Client: The target, Cupin, ends in a tyrosine, an aromatic ring at the very tip of the chain, and my nanobody is modelled against it.

The target sequence is: MRRASLDFEGFFDVRQTTDDAQAAQMTLSPGQSTGGPDNLHADSDQWLYVTSGSGRATVDGEDVRFAAGDLLVIEAGETHEIENDGDEPLETLNLYVPPIY

The starting nanobody is: QVQLVESGGALVQPGGSLRLSCAASGFTFRIISVRWYRQAPGKEREWVAGIIWSEDYTSYEDSVEGRFTISRDDARNTVYLQMNSLKPEDTAVYYCAALGITASDVLKGYWGQGTQVTVSS

The two are predicted to dock like this:
Amino acid sequence: MRRASLDFEGFFDVRQTTDDAQAAQMTLSPGQSTGGPDNLHADSDQWLYVTSGSGRATVDGEDVRFAAGDLLVIEAGETHEIENDGDEPLETLNLYVPPIY
Amino acid sequence: QVQLVESGGALVQPGGSLRLSCAASGFTFRIISVRWYRQAPGKEREWVAGIIWSEDYTSYEDSVEGRFTISRDDARNTVYLQMNSLKPEDTAVYYCAALGITASDVLKGYWGQGTQVTVSS
């Protein structure tokens, strides 16, 4: 058993890696975005849980709004961009199945 | 700008050992992971070993597990690949690749130019 705490310091960091999955924290400042219209993970699903804040995701060109407590699954091959269009930090836990980083 | 420089490749006899180094310089980014790859003549590049910086997690391709050890020196921003019990099939150009976060919060990968390892009698 291995334990790690999510402190959400910095833009992105990997917190736990196993053979089958990888957990990372991501923090977007107000106005910050990541990804883009061509951004995708070819062989991994991304499970994104919003721990704090709110934002907008564009997945394969379709816009979805989300807030704390929401869980998204971005399937392998789907393009995505995540944007913090609010005034507070957007903090997320991300699971990649299988690991990417 | 970030630069990766591999060193330590040499000609060695079967059963011998080498230590490769991957030195990173020009830091305006934070390292997430470093991986070693190798490419033998006429073959595709293959992953050999990796280290996740924040959790100090290491992993290895099956054929090198138990013989190779990846490690790091934070003070020198250097990753090592200790290669023991070398075999002719380990002959290849060895590359390091780093994934990091730039000062503008972009995940970016970098490759070194490679170092030649030759295992033959």

What else makes up the site?

Consultant: The target's Tyr101 and Ile100 lie in a loop, as does Phe11, which leads into a strand running from Phe12 to Thr17. All structures and outcomes here are computed predictions, plausible but untested. Numbering is sequential along each chain, with no antibody scheme, and every swap is in the binder.

Client: The first step is Arg30Trp/Ile52Trp/Tyr57Gln. What happens?

Consultant: In CDR1, Arg30 forms a salt bridge with target Asp13 and a hydrogen bond to the Phe12 backbone. In CDR2, Ile52 rests on target Val14, while Tyr57 meets Thr17 and bonds to Asp19. The modelled interface deteriorates sharply, leaving no reliable pose. Lost polar bonds or added bulk could be responsible.

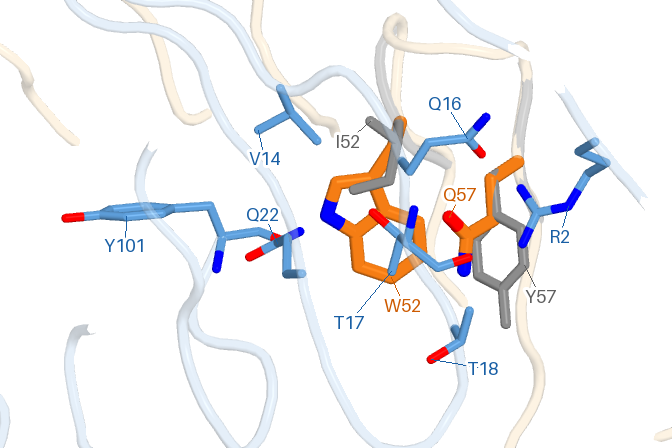
Ile52Trp/Tyr57Gln overlaid on the earlier pose, with old side chains gray, new ones orange, and target residues including Val14 and Thr17 blue. Throughout, dashed lines are the polar contacts of just the one model drawn; the text goes by what most predictions agree on, which may be fewer bonds.

Client: What about Ile32His/Arg35Leu, both in CDR1?

Consultant: Ile32 grazes target Phe12, Asp13 and Val14, and Arg35 donates a hydrogen bond to the Ile100 backbone. There is a large deterioration, and the nanobody's placement becomes uncertain. Leucine's side chain cannot make that bond, though histidine may share the blame.

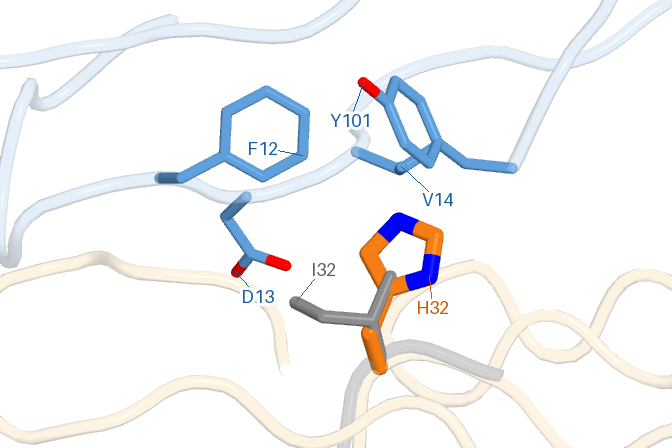
Ile32His overlaid on the earlier pose, beside target Phe12, Asp13 and Val14.

Client: And Ser33Met/Ile52Glu/Glu55Ser?

Consultant: Ser33 in CDR1 brushes target Tyr101, and Ile52 covers Val14. Glu55 in CDR2 pairs with target Arg2, lies along Gln16 and hydrogen-bonds to Thr17. The modelled interface deteriorates. No dependable pose emerges, but a charge beside hydrophobic Val14 is one plausible cost.

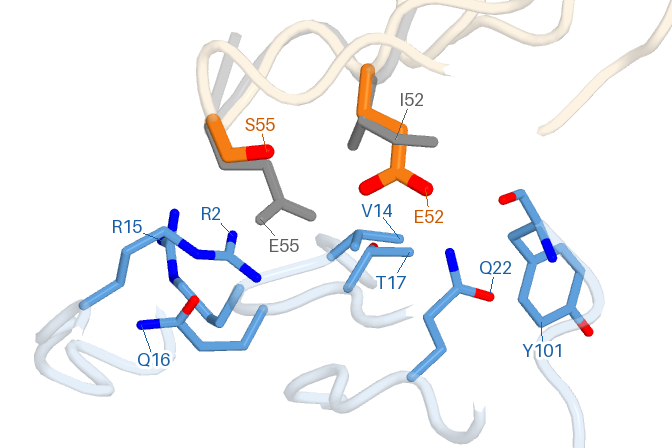
Ile52Glu/Glu55Ser overlaid on the earlier pose, near target Arg2, Val14 and Thr17.

Client: How does Arg30Trp/Arg35Val fare?

Consultant: These arginines hold the target backbone at Phe12 and Ile100, and Arg30 also complements Asp13's charge. The modelled interface deteriorates badly, with no settled pose. Removing polar links to both the strand and the chain's end probably hurts, although their shares cannot be separated.

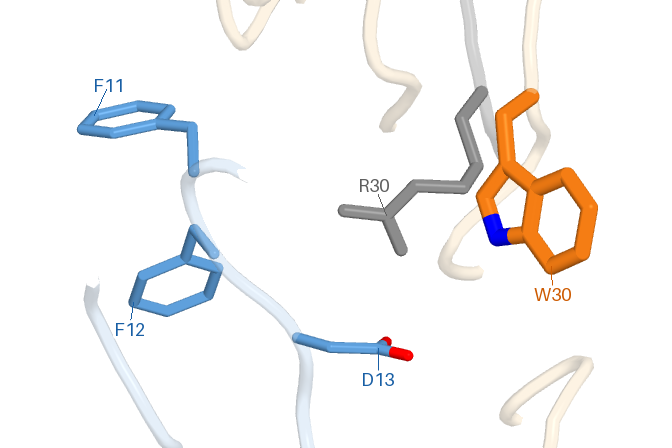
Arg30Trp overlaid on the earlier pose, with target Phe11, Phe12 and Asp13.

Client: Next is Ser54Asp/Val106Ile.

Consultant: Ser54 in CDR2 hydrogen-bonds to target Asp13 and the Val14 backbone, while Val106 in CDR3 just reaches Phe11. This step brings a deterioration. The new contacts are uncertain, but an aspartate facing the target's Asp13 could be repelled.

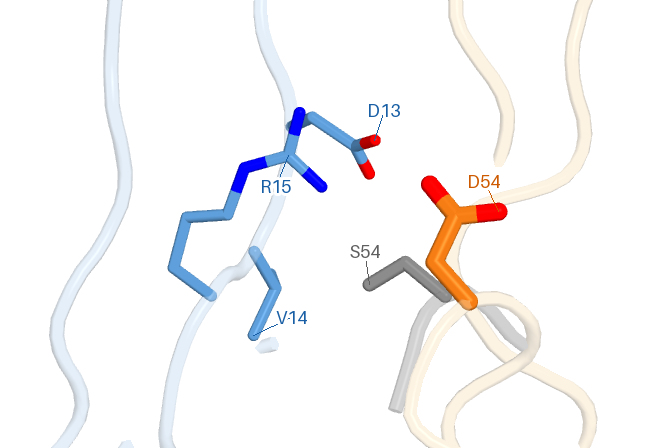
Ser54Asp overlaid on the earlier pose, facing target Asp13, Val14 and Arg15.

Client: What does Arg30Pro/Ser54Arg do?

Consultant: Both original residues engage target Asp13 and the neighbouring backbone. The modelled interface deteriorates greatly, and no pose is trustworthy. Proline cannot form the salt bridge and may distort CDR1, while the new arginine may sit uncomfortably near target Arg15.

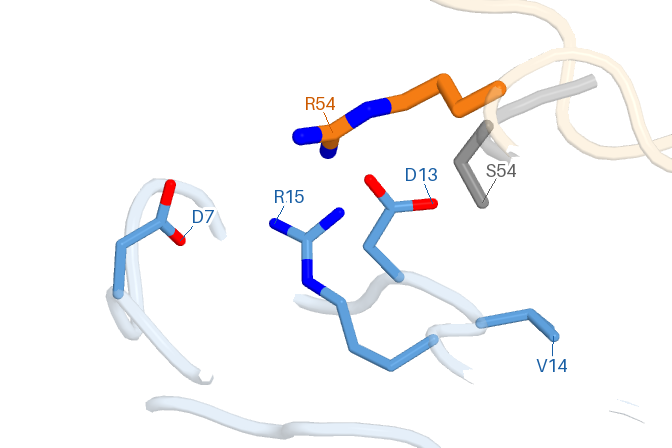
Ser54Arg overlaid on the earlier pose, near target Asp7, Asp13 and Arg15.

Client: And Arg35Gln/Ser54Ala/Leu99Val?

Consultant: Arg35 bonds to target Ile100, Ser54 to Asp13 and Val14, and Leu99 in CDR3 leans on Tyr101. The modelled interface deteriorates, without a clear pose. Each replacement is smaller, so the binder may no longer reach those partners.

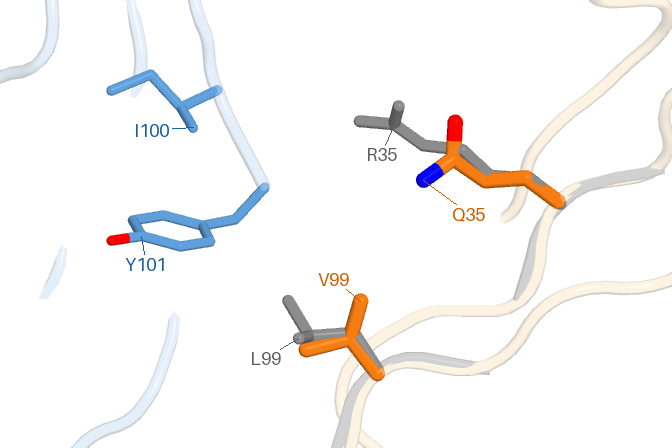
Arg35Gln/Leu99Val overlaid on the earlier pose, beside target Ile100 and Tyr101.

Client: What comes of Arg30Gly/Ile32Met/Ser54Asp?

Consultant: All three originals face the target's Phe12 to Val14 stretch, Arg30 and Ser54 through polar bonds, Ile32 only lightly. The deterioration is large, so the starting design remains the running best. With no reliable pose the cause is uncertain, but every variant lacking Arg30 has fallen steeply, which suggests it is an anchor.

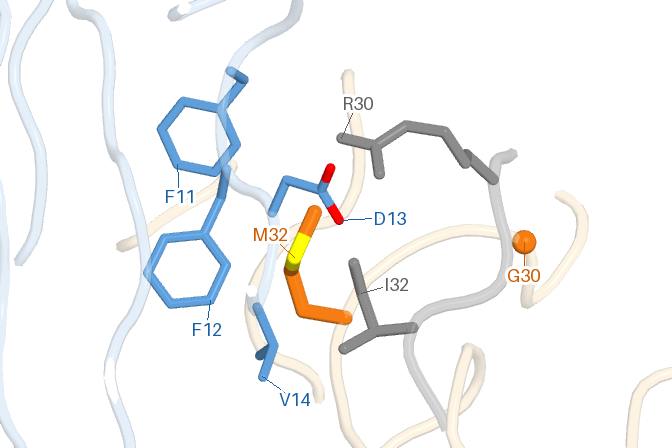
Arg30Gly/Ile32Met with target Phe11, Phe12, Asp13 and Val14.

Client: How about Leu99Tyr/Asp105Ile, in CDR3?

Consultant: Leu99 touches target Tyr101, and Asp105 lies against Phe11 while hydrogen-bonding to Gln32. The modelled interface improves, making this the running best. Tyr99 keeps the Tyr101 contact and Ile105 rests against Phe11 and Gln32, although binder Tyr57 loses its bond to Asp19. A hydrocarbon side chain probably suits Phe11 better than a charge does, and tyrosine offers Tyr101 a broader surface. Either swap could carry the gain.

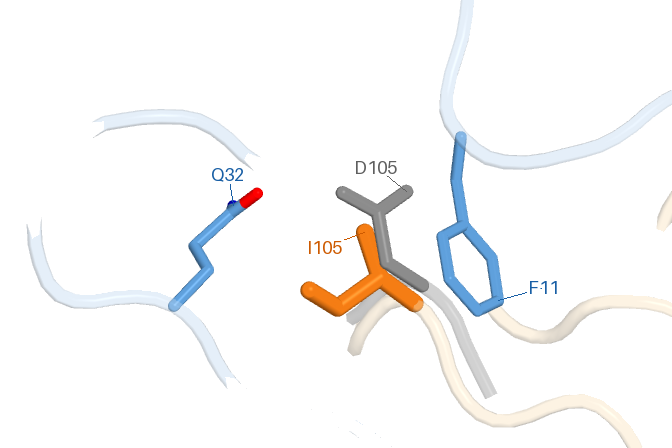
Asp105Ile beside target Phe11 and Gln32.

Client: From there, what does Tyr99Leu/Leu107Ile give?

Consultant: Tyr99 meets target Tyr101, and Leu107, also in CDR3, spans Phe12 and Tyr101. The modelled interface deteriorates, so neither swap stays. Leu99 still reaches Tyr101, and Ile107 keeps both partners and adds Phe11. The contacts alone do not explain the loss.

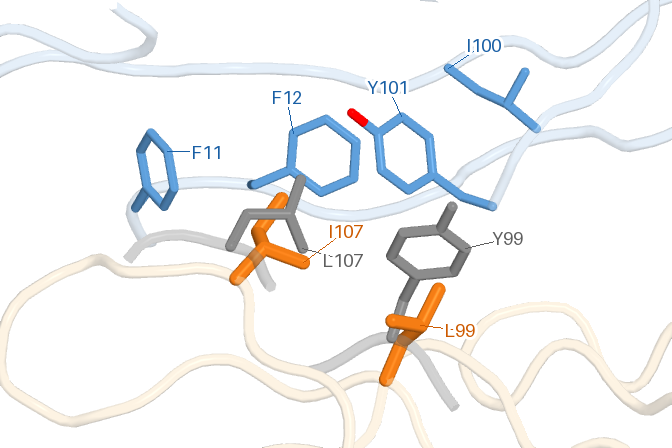
Tyr99Leu/Leu107Ile among target Phe11, Phe12, Ile100 and Tyr101.

Client: And Ser54Met on its own?

Consultant: That removes the serine's hydrogen bonds to target Asp13 and the Val14 backbone. The modelled interface improves, and Met54 joins the running best. It lies against target Asp13 and Arg15. Meanwhile binder Glu55 moves its salt bridge from Arg2 to Arg15, letting go of Gln16 and the Thr17 backbone. The gain may come from methionine's flexible, uncharged surface or from its neighbour's rearrangement.

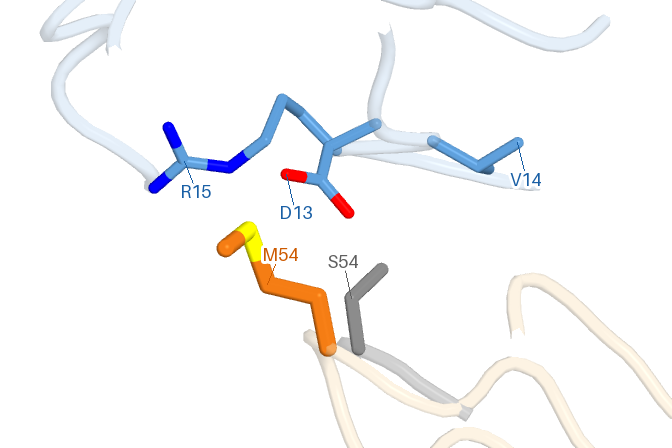
Ser54Met alongside target Asp13, Val14 and Arg15.

Client: What happens with Glu55Leu/Gly100Ala/Gly109Gln?

Consultant: Glu55 now pairs with target Arg15, while neither CDR3 glycine touches the target consistently. This step improves the modelled interface, and all three swaps carry forward. Leu55 covers target Val14, Arg15 and Gln16, and binder Tyr57 gains Thr18 and recovers its Asp19 bond. Nonpolar contact along the strand may outweigh the salt bridge. Ala100 and Gln109 make no lasting contact, but could help by shaping their loop.

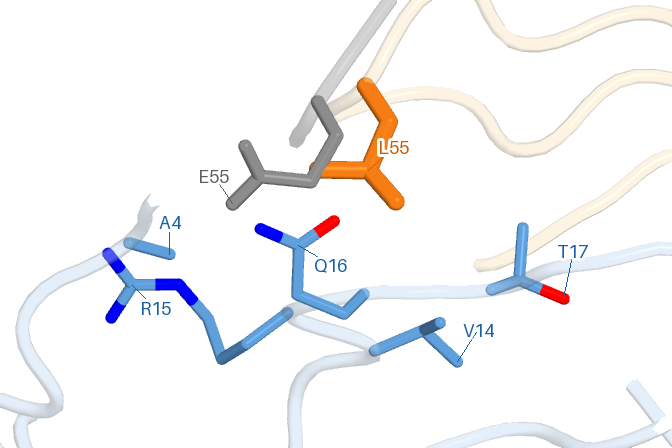
Glu55Leu with target Val14, Arg15, Gln16 and Thr17.

Client: Then Tyr57Gln/Ile101Leu?

Consultant: Tyr57 lies against target Arg2, Thr17 and Thr18 and bonds to Asp19. The binder's Ile101, in CDR3, touches Phe11 and Phe12. Here the modelled interface deteriorates. Gln57 hydrogen-bonds to Arg2 and the Thr17 backbone, and Leu101 keeps only Phe11. Binder Arg30 settles against Asp13 but loses its Phe12 bond, and Leu55 leaves Val14. The new hydrogen bonds apparently do not repay these scattered losses.

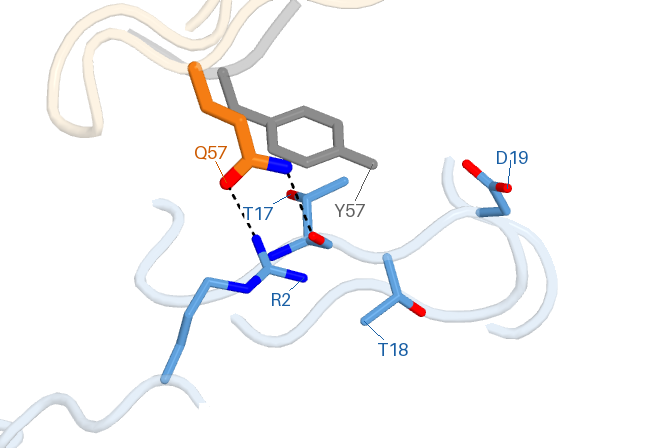
Tyr57Gln near target Arg2, Thr17, Thr18 and Asp19.

Client: What if Met54Ser restores the serine?

Consultant: Met54 rests on target Asp13 and Arg15. The modelled interface is essentially unchanged, and the running best keeps methionine. Serine recovers its bonds to Asp13 and the Val14 backbone, while binder Tyr57 loses Thr18. Methionine's earlier advantage therefore seems to depend on context, perhaps on the glutamate then at binder position 55.

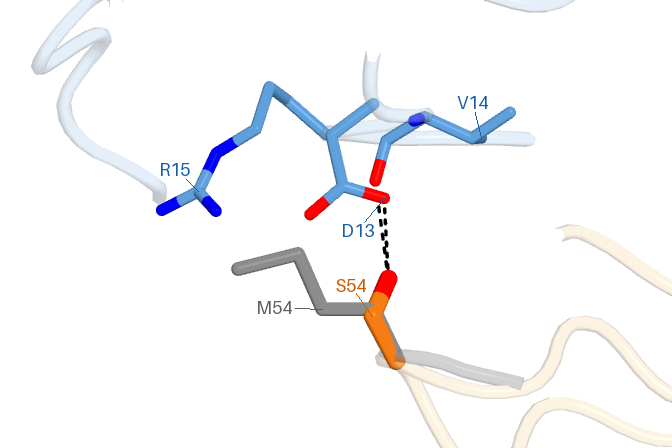
Met54Ser beside target Asp13, Val14 and Arg15.

Client: How does Tyr57His/Ile101Val compare?

Consultant: Tyr57 reaches target Arg2 and Thr17 through Asp19, and binder Ile101 meets Phe11 and Phe12. The modelled interface holds roughly level, and the running best stands. His57 retains only Thr17, and Val101 only Phe11. The contacts do not explain this tolerance, though keeping a ring and a beta-branched side chain may preserve the local shape.

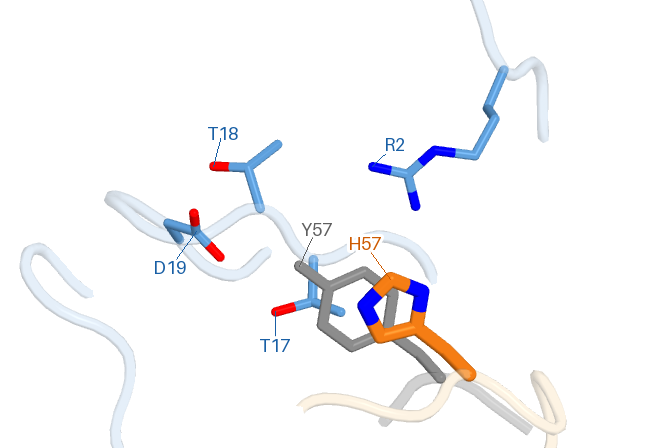
Tyr57His with target Arg2, Thr17, Thr18 and Asp19.

Client: And Tyr57Arg/Tyr99Leu?

Consultant: Tyr57 has those same partners, including target Arg2, and Tyr99 sits against Tyr101. The modelled interface deteriorates severely, with no credible pose. Arginine might repel Arg2, and leucine gives up an aromatic contact, but neither effect is isolated.

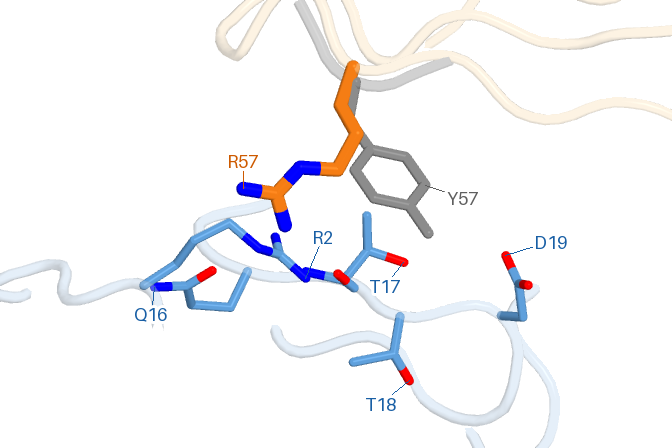
Tyr57Arg overlaid on the earlier pose, near target Arg2, Thr17 and Asp19.

Client: Which design is best overall?

Consultant: The one carrying Ser54Met/Glu55Leu/Leu99Tyr/Gly100Ala/Asp105Ile/Gly109Gln. Its modelled interface improves greatly on the start and is predicted with confidence.

Its sequence is: QVQLVESGGALVQPGGSLRLSCAASGFTFRIISVRWYRQAPGKEREWVAGIIWMLDYTSYEDSVEGRFTISRDDARNTVYLQMNSLKPEDTAVYYCAAYAITASIVLKQYWGQGTQVTVSS

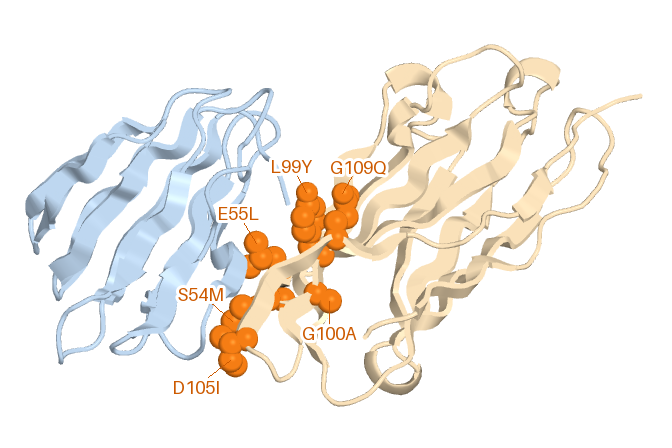
The whole final complex, with the target pale blue, the binder pale orange, and side chains that differ from the start as orange spheres.

Client: So what does this target want from a binder?

Consultant: The predictions favor hydrophobic and aromatic cover for the target's Phe11, Phe12 and Tyr101, supplied by binder Ile32, Tyr99, Ile101, Ile105 and Leu107. Along the target's strand, they favor nonpolar Ile52 and Leu55 over Val14, methionine or serine at binder position 54, and a ring at 57 beside Thr17.

They also favor keeping the binder's Arg30, for target Asp13 and the Phe12 backbone, and Arg35, for the backbone of Ile100 and Tyr101. They argue against replacing either arginine or putting a charge at binder positions 52, 54 or 57, although each of those warnings comes from swaps made in combination.